The target was YffB, a small protein from Gammaproteobacteria. The site lay mainly on two helices and an adjoining loop, and the binder was a 122-residue nanobody (VHH).

Target sequence: MTTTLYGIKNCDTVKKARKWLEENTIDYTFHDFRVDGINADMITGWLQQQPVEKLVNKRSTTWKQLSDDDKNNLSDTSAISLCVAHETLVKRPVLDHNGDIHLGFKAADYTAIFGK

Starting design: EVQLLESGGGEVQPGGSLRLSCAASGFTVRSYLMSWYRQAPGKQREWVSTIDMSGGTIYAESVKGRFTISRDNAKNTLYLQMSSLRAEDTAVYYCAKPGNVGSSSGIPPPSWGQGTLVTVKP

Predicted starting complex, target first:
């Protein structure tokens, strides 16, 4: 049984997710993209379970600064390359709970996932 | 029923070539992000390559320039052409179909084949 939370340490939604896990006594590992890295292997693995439309954070400043060509021609492989180059494009946090991938944080969702 | 059947593995000398096949049934290969993974004895499964629905490809750094992922939509089959093989490429190779494991989706979990063994002799 393993739980890993991926994100950026100072991101507000990541902080909320970590607080929820700690308050509910969930053992987990935190993987900080800026410290522990991000690569195509990770993104490809998450896309085995989650669609690119959910994984790419189109509300991010980074997304808004991409070229029109990148925005209009987004494919799974171009999304992988963009997310590796720009970690803030990844919808955060990413929760890996026993191999099951969940994107973003809502307390109700985590309550259902962990049976609380 | 989703099924994936890998074949084409075998023993090969260093520098040799093999082509792996993944015959799919129960779904259409061209409609999904399809990947190859491999697992060496005693190691975790590692990602090798991915082809997307538009034909875009990406590769792990360790196999770039040596491996080519492709598909034949008429045969509903995924391929991995391997060349310049090295001892470190020895592993069981798996193809993978993505799924969605979220509770609300109803989409089946990711599917894996049984694997095909590639052995590169020392």
């Amino acid at each position: 049984m393993t739980t890993t939370l991926y994100g950026i340490k100072n991101c507000d939604t990541v902080k909320k997710a970590r607080k929820w896990l700690e308050e509910n006594t969930i053992d987990y590992t935190f993987h900080d993209f800026r410290v522990d890295g991000i690569n195509a292997d990770m993104i490809t693995g998450w896309l085995q379970q989650q669609p690119v439309e959910k994984l790419v954070n189109k509300r991010s400043t980074t997304w808004k600064q991409l070229s029109d060509d990148d925005k209009n021609n987004l494919s799974d492989t171009s999304a992988i390359s963009l997310c590796v180059a720009h970690e803030t494009l990844v919808k955060r946090p990413v929760l890996d709970h026993n191999g099951d991938i969940h994107l973003g944080f809502k307390a109700a969702d985590y309550t259902a996932i962990f049976g609380k | 029923e989703v099924q994936l059947l890998e074949s084409g593995g075998g023993e090969v000398q260093p520098g040799g070539s093999l082509r792996l096949s993944c015959a799919a049934s129960g779904f259409t290969v061209r409609s999904y992000l399809m990947s190859w993974y491999r697992q060496a004895p005693g190691k975790q499964r590692e990602w090798v390559s991915t082809i997307d629905m538009s034909g875009g490809t990406i590769y792990a750094e360790s196999v770039k320039g040596r491996f080519t992922i492709s598909r034949d939509n008429a045969k509903n089959t995924l391929y991995l052409q391997m060349s310049s093989l090295r001892a470190e490429d020895t592993a069981v190779y798996y193809c993978a179909k993505p799924g969605n494991v979220g509770s609300s989706s109803g989409i089946p979990p990711p599917s894996w084949g049984q694997g095909t063994l590639v052995t590169v002799k020392p």

Every structure and binding outcome described here was computed, and none was measured. Residues are numbered sequentially along each chain, without an antibody numbering scheme.

In the starting model, binder Ser35, Pro98, Gly99 and Pro110 gathered around target Gln48, while framework Trp47 lay further along the same helix and CDR2 covered the region around target Thr77. Each design was made from, and ranked against, the best one so far, called the incumbent.

The first design put asparagine in place of Leu33, tyrosine in place of Asp52 and tyrosine in place of Gly99, one edit per CDR. Its predicted binding trailed that of the incumbent. Leu33 had rested on target Leu47 and Asp76, Asp52 had hydrogen-bonded to target Ser75 and Thr77, and Gly99 had shared a backbone hydrogen bond with target Gln48. The variant could not be placed reliably, and no single edit could be blamed.

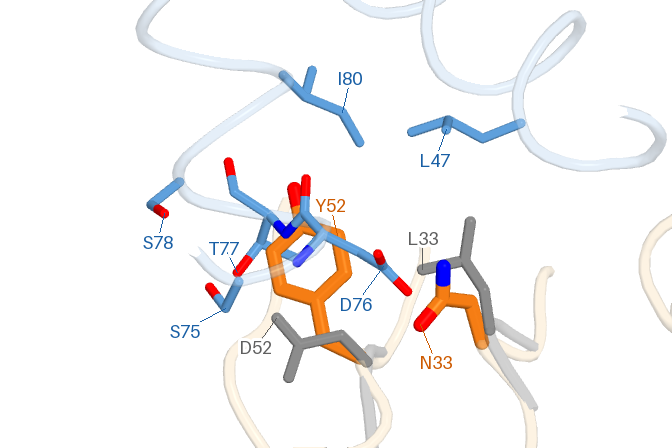
Tyrosine in place of Asp52 and asparagine in place of Leu33, overlaid on the earlier pose, with old side chains gray, new ones orange and target residues, including Leu47, Asp76 and Thr77, blue. Each close-up shows one of several predicted models, with close polar atoms joined by dashes; a bond that most other predictions lack is treated as absent in the text.

Proline in place of Val101, in CDR3, was in a word neutral for predicted binding. Either residue only grazed target Gln49, so there was apparently little to gain or lose. The incumbent stayed.

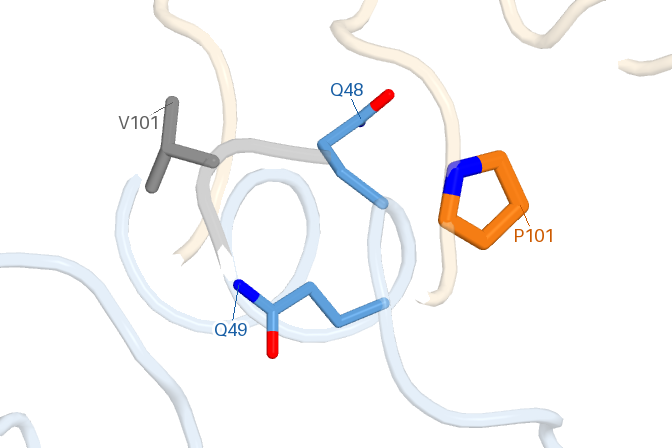
Proline in place of Val101 near target Gln48 and Gln49, with the old binder overlaid on the new pose.

Carrying phenylalanine in place of Leu33, in CDR1, the binder was predicted to bind better than the incumbent. The ring kept leucine's contacts with target Leu47 and Asp76 and also reached Gln48. Binder Thr50 stopped packing on target Thr44, and binder Asp52 came close to the like charge of target Asp76, but the broader nonpolar surface seemed to outweigh both. The edit was carried forward.

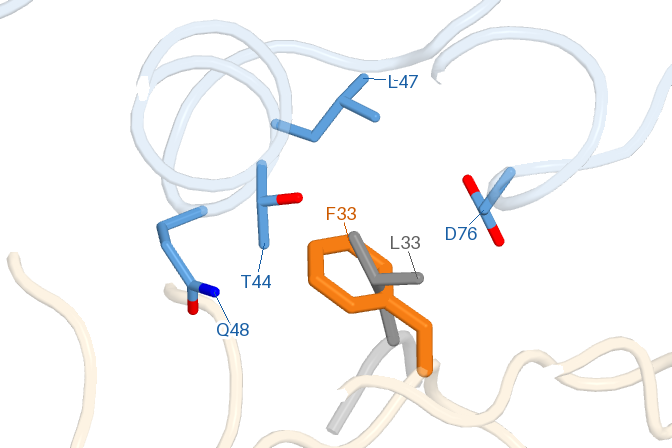
Phenylalanine in place of Leu33 among target Thr44, Leu47, Gln48 and Asp76.

The binder with asparagine in place of Gly56, glutamine in place of Lys97 and tryptophan in place of Ser103 was a far weaker predicted hit than the incumbent. Gly56 in CDR2 had only brushed target Thr77. In CDR3, Lys97 had brushed target Gln48 and Ser103 had no lasting contact. No dependable pose emerged, which such sparse contacts did not explain.

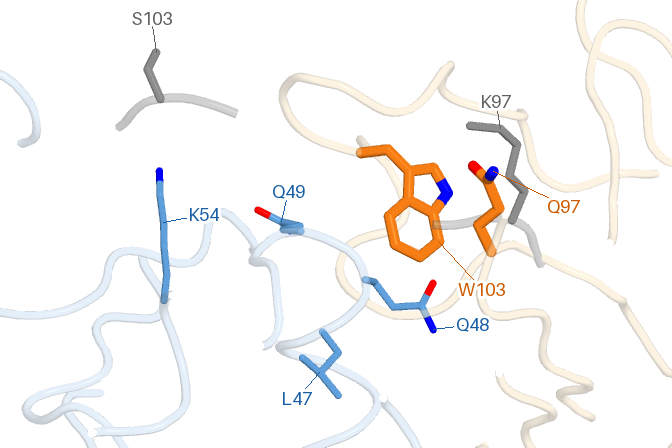
Tryptophan in place of Ser103 and glutamine in place of Lys97, overlaid on the earlier pose near target Gln48, Gln49 and Lys54.

For threonine in place of Asp52, threonine in place of Gly99 and isoleucine in place of Gly102, the computed effect was strongly unfavorable for binding. Asp52 had hydrogen-bonded along target Ser75 to Thr77, and the two glycine backbones to target Gln48 and Lys54 respectively. The variant's placement was uncertain. Losing the carboxylate or restricting CDR3 with branched side chains could each have contributed.

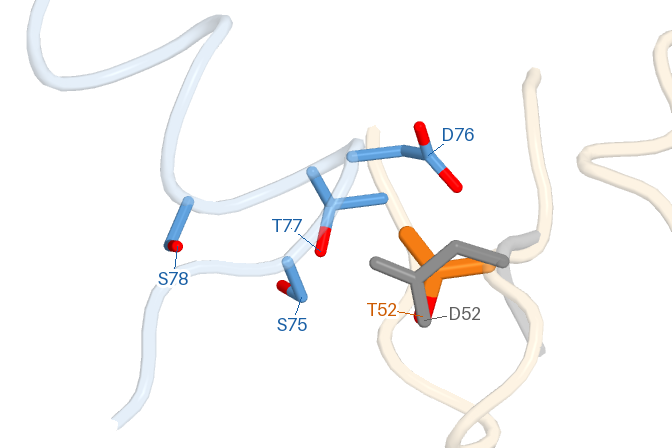
Threonine in place of Asp52, overlaid on the earlier pose beside target Ser75 to Ser78.

With glutamine in place of Pro98, in CDR3, modelled binding fell far behind that of the incumbent. Proline had packed against target Gln48, and the variant found no convincing pose. A flexible polar side chain probably replaced neither the ring's compact surface nor its restraint on the backbone.

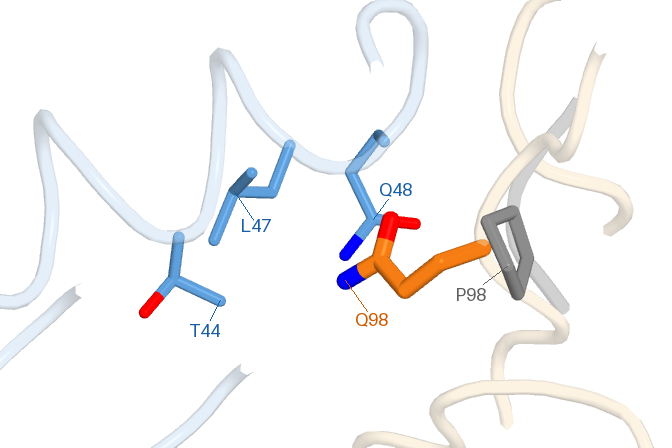
Glutamine in place of Pro98, overlaid on the earlier pose beside target Thr44, Leu47 and Gln48.

The prediction for arginine in place of Ser35, in CDR1, was in short much worse. The small serine had hydrogen-bonded to target Gln48, whereas the arginine variant had no reliable pose. There may have been no room for a long, charged side chain so near the middle of the interface.

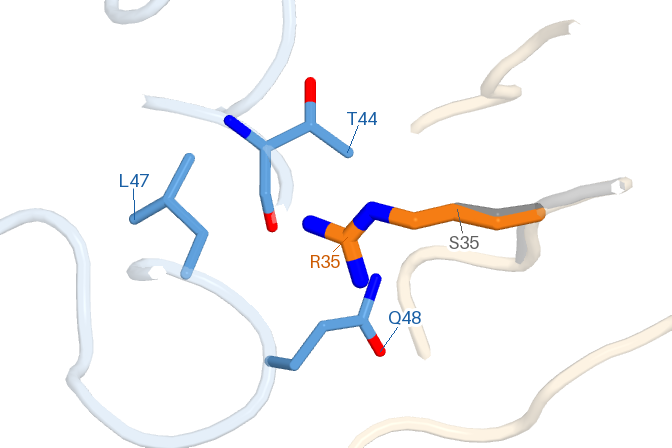
Arginine in place of Ser35, overlaid on the earlier pose beside target Thr44, Leu47 and Gln48.

Carrying tryptophan in place of Pro98, the binder was expected to bind much like the incumbent. The indole kept the contact with target Gln48 and spread over Asp41, Thr44 and Gly45, and the pose shifted. Binder Tyr37 gained a hydrogen bond to target Asp41, binder Phe33 traded target Gln48 for Thr44, and binder Trp47 lost its packing on target Asp41 and Thr44. Gains and losses appeared to cancel, and proline stayed.

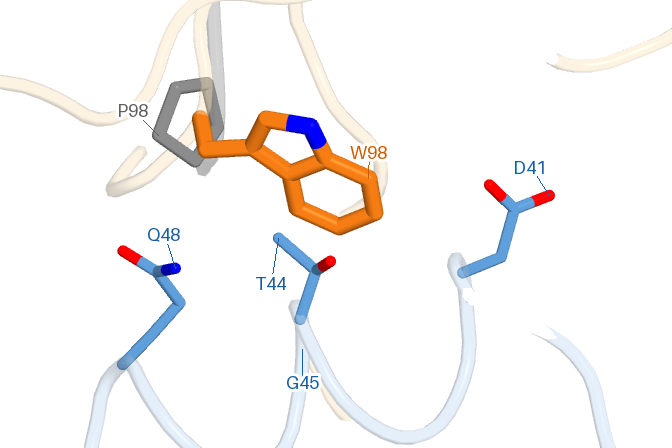
Tryptophan in place of Pro98 near target Asp41, Thr44, Gly45 and Gln48, with the old binder overlaid on the new pose.

The binder with lysine in place of Pro109, in CDR3, was a far stronger predicted hit than the incumbent. Proline had made no steady contact. Lysine formed a salt bridge with target Asp100, on a strand, and a hydrogen bond to the backbone of target Gly99. Binder Trp47 also gained a backbone hydrogen bond to target Asp41, and binder Val101 settled against target Gln49 and Gln50. Lysine's length and positive charge probably let it reach an acid that proline could not. This design became the incumbent.

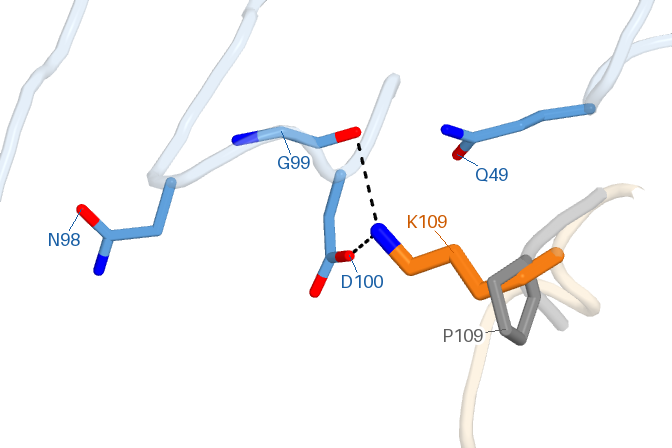
Lysine in place of Pro109 with target Gln49, Asn98, Gly99 and Asp100.

Arginine in place of Pro98 had a strongly unfavorable effect on predicted binding. Proline's fit against target Gln48 gave way to an unresolved pose, as it had with glutamine. Since tryptophan had been tolerated, the trouble was more plausibly a flexible, polar side chain than size alone.

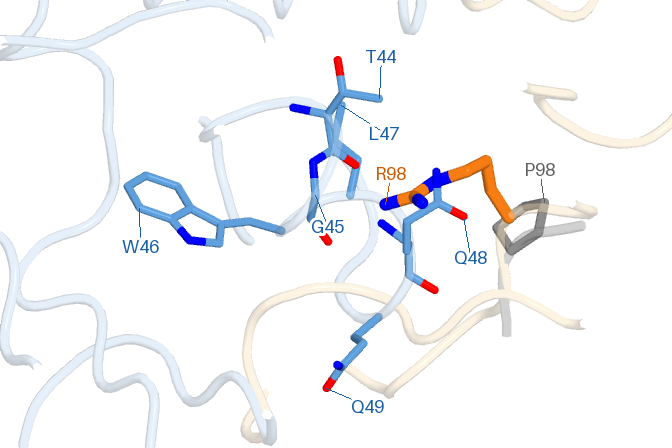
Arginine in place of Pro98, overlaid on the earlier pose along target Thr44 to Gln49.

Predicted binding by the design with serine in place of Lys97 trailed that of the incumbent by a wide margin. Both residues merely skimmed target Gln48, but binder Pro98 lost its packing on that glutamine, and binder Val101 came away from target Gln49 and Gln50. Lys97 thus seemed to act indirectly, perhaps by supporting the shape of CDR3.

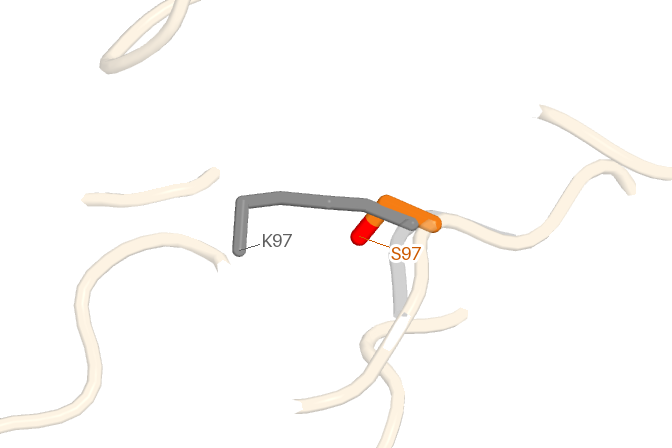
Serine in place of Lys97, with no target residue near enough to be drawn.

Leucine in place of Phe33, a return to the starting residue, could be summed up as far worse for predicted binding. Leucine still met target Leu47 and Asp76 but fell short of Gln48. Hydrogen bonds from binder Tyr37 to target Gln48 and from binder Trp47 to target Asp41 also went, as did the packing of binder Val101 on target Gln50. The ring apparently helped seat the wider interface.

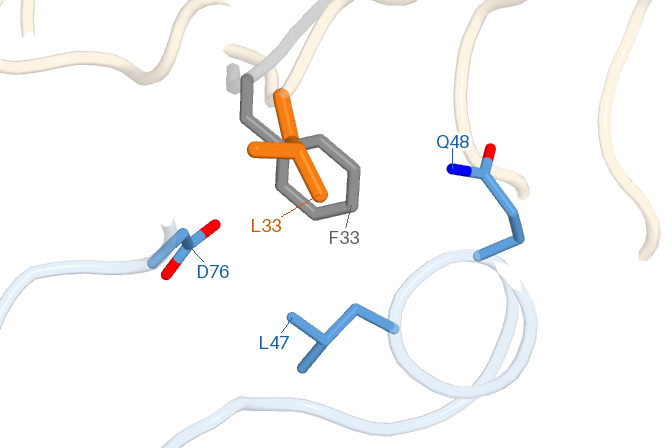
Leucine in place of Phe33 with target Leu47, Gln48 and Asp76.

Carrying lysine in place of Asp52, in CDR2, the binder was modelled to bind far worse than the incumbent. Although the aspartate sat near the like charge of target Asp76, it had hydrogen-bonded to target Ser75 and Thr77 and to the backbone of Asp76 and Thr77. The variant had no trustworthy pose. A charged lysine side chain cannot accept hydrogen bonds, which likely mattered more than relieving the repulsion.

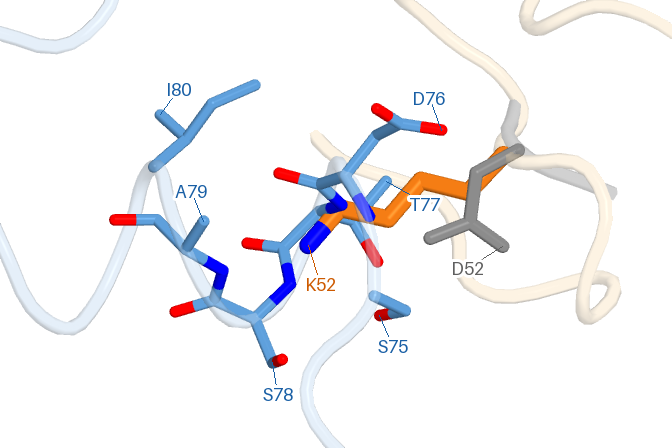
Lysine in place of Asp52, overlaid on the earlier pose along target Ser75 to Ile80.

The binder with threonine in place of Ser35, aspartate in place of Gly56 and tyrosine in place of Ile58 was a much weaker computed hit than the incumbent. Ser35 by then only grazed target Thr44 and Gln48, and Gly56 grazed target Thr77, while Ile58 lay against target Thr77 and Ile80. The variant could not be positioned with confidence. Crowding or extra negative charge near target Asp76 was a possible cause, but the edits were not separated.

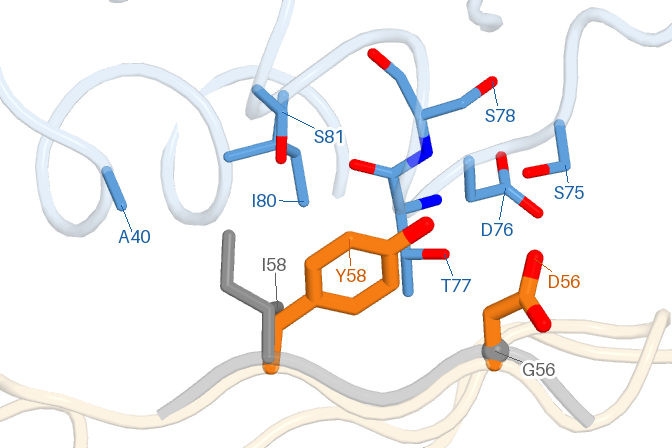
Tyrosine in place of Ile58 and aspartate in place of Gly56, overlaid on the earlier pose near target Asp76, Thr77 and Ile80.

For leucine in place of Ser35, threonine in place of Gly99 and threonine in place of Val101, the predicted effect on binding was very unfavorable. Leu35 packed against target Gln48, Thr99 kept the backbone hydrogen bond to it, and binder Asn100 added another. However, Thr101 lost valine's contacts with target Gln49 to Pro51. Binder Phe33 and Ile107 no longer packed on target Gln48 and Gln49 respectively, and binder Trp47 lost its bond to target Asp41. The new contacts seemingly came at the cost of the overall fit.

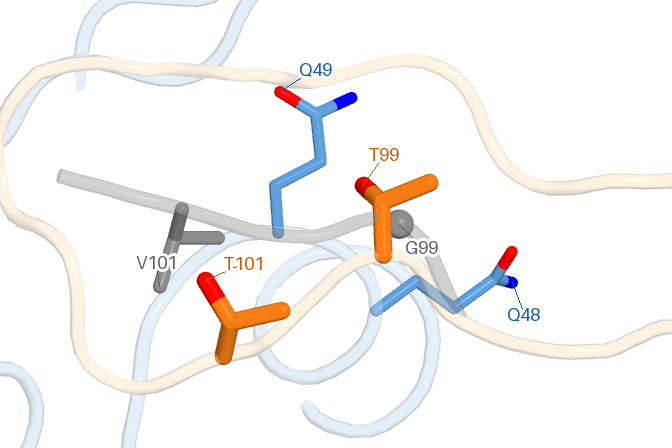
Threonines in place of Val101 and Gly99 near target Gln48 and Gln49, with the old binder overlaid on the new pose.

With leucine in place of Ile58, aspartate in place of Asn100 and proline in place of Val101, predicted binding surpassed that of the incumbent. Leu58 covered target Thr77 and Ile80 as isoleucine had. Binder position 100 had no steady contact before or after, and Pro101 gave up valine's packing on target Gln49 to Pro51. The contacts did not explain the gain, and no one edit could be credited. All three were carried forward.

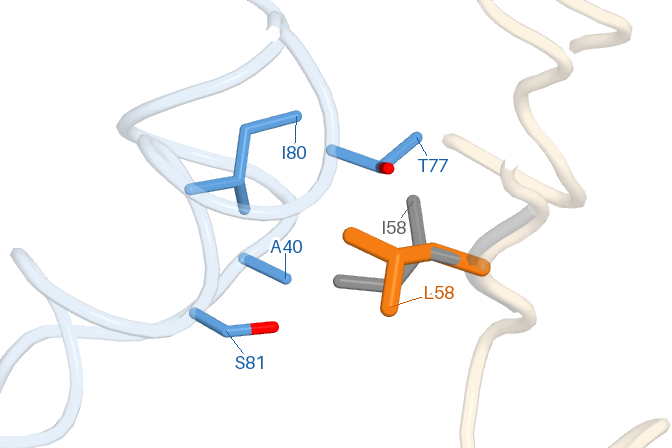
Leucine in place of Ile58 with target Ala40, Thr77, Ile80 and Ser81.

Aspartate in place of Ile107, in CDR3, was in a word worse for modelled binding. Isoleucine had lain across target Gln49, Asp100 and His102, while aspartate held no lasting contact. It offered less nonpolar surface and may have been repelled by target Asp100.

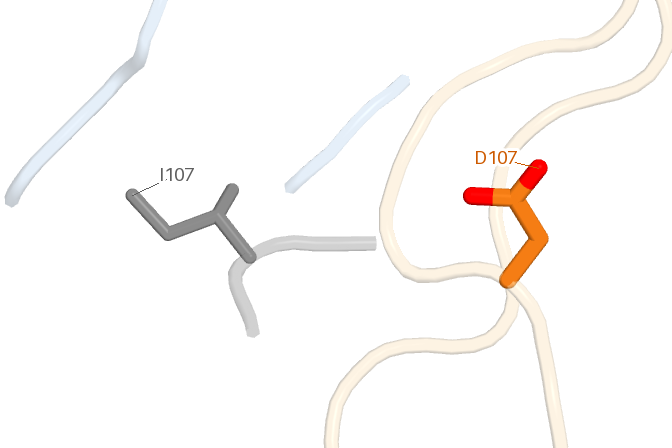
Aspartate in place of Ile107, with the old binder overlaid on the new pose and no target residue near enough to be drawn.

Carrying proline in place of Phe33, leucine in place of Thr50 and arginine in place of Gly99, the binder was predicted to bind far worse than the incumbent. Pro33 kept target Asp76 but lost Leu47 and Gln48, and Leu50 in CDR2 made only glancing contacts, much as threonine had. Arg99 retained the backbone bond to target Gln48 and added packing and a hydrogen bond with target Gln49. Meanwhile binder Tyr37 and Trp47 lost their hydrogen bonds, and binder Ile107 left target Gln49. The pattern echoed the earlier removal of Phe33, though the other edits may have contributed.

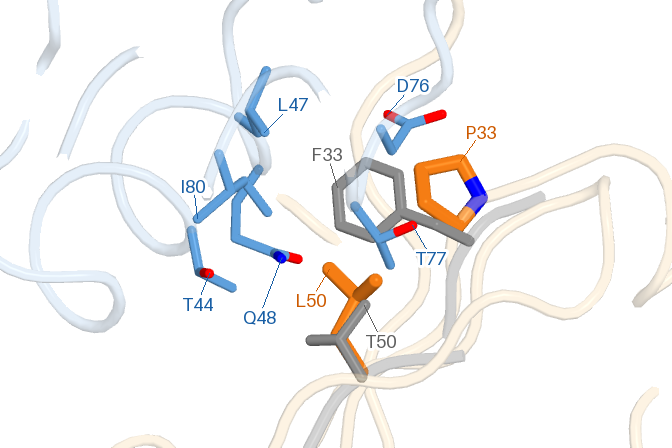
Proline in place of Phe33 and leucine in place of Thr50, with target Thr44, Leu47, Gln48, Asp76, Thr77 and Ile80.

The binder with serine in place of Pro110, in CDR3, was a weaker predicted hit than the incumbent. Proline had pressed against target Gln48, which serine scarcely reached. The smaller, more flexible residue probably covered the glutamine less well.

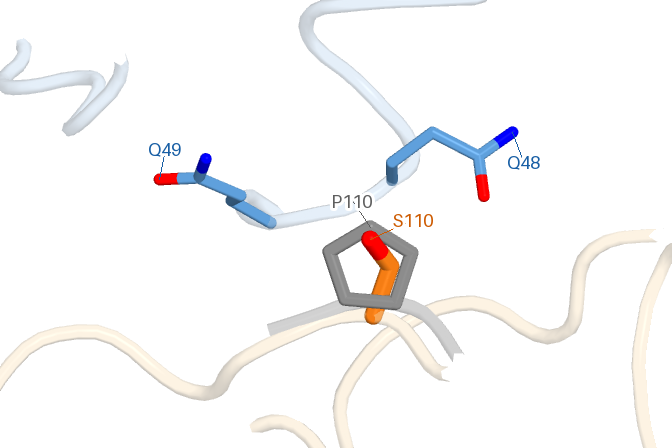
Serine in place of Pro110 with target Gln48 and Gln49.

The best design overall carried Phe33, Leu58, Asp100, Pro101 and Lys109. Its predicted binding ranked far above that of the start, and its interface was modelled with confidence.

Final design: EVQLLESGGGEVQPGGSLRLSCAASGFTVRSYFMSWYRQAPGKQREWVSTIDMSGGTLYAESVKGRFTISRDNAKNTLYLQMSSLRAEDTAVYYCAKPGDPGSSSGIPKPSWGQGTLVTVKP

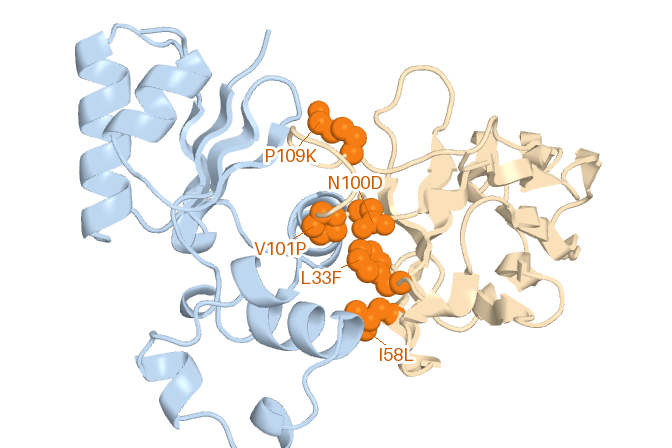
The whole final complex, with the target pale blue, the binder pale orange and the side chains that differ from the start as orange spheres.

The predictions favored a binder that enclosed target Gln48, using an aromatic ring at binder position 33, prolines at 98 and 110, and hydrogen bonds from Tyr37 and the backbone of Gly99. In CDR2 they favored a short hydrogen-bond acceptor, Asp52, facing target Ser75 to Thr77, and an aliphatic residue at 58 against target Thr77 and Ile80. Framework Trp47 covered target Ala40, Asp41 and Thr44. Toward the target's strand, they favored a hydrophobic residue at binder position 107 and a lysine at 109 to pair with target Asp100.

They disfavored a smaller residue at binder position 33, arginine at 35, charge reversal at 52, flexible polar residues at 98, an acid at 107 and serine at 110. They also favored keeping binder Lys97, which hardly touched the target but appeared to support the CDR3 residues that did.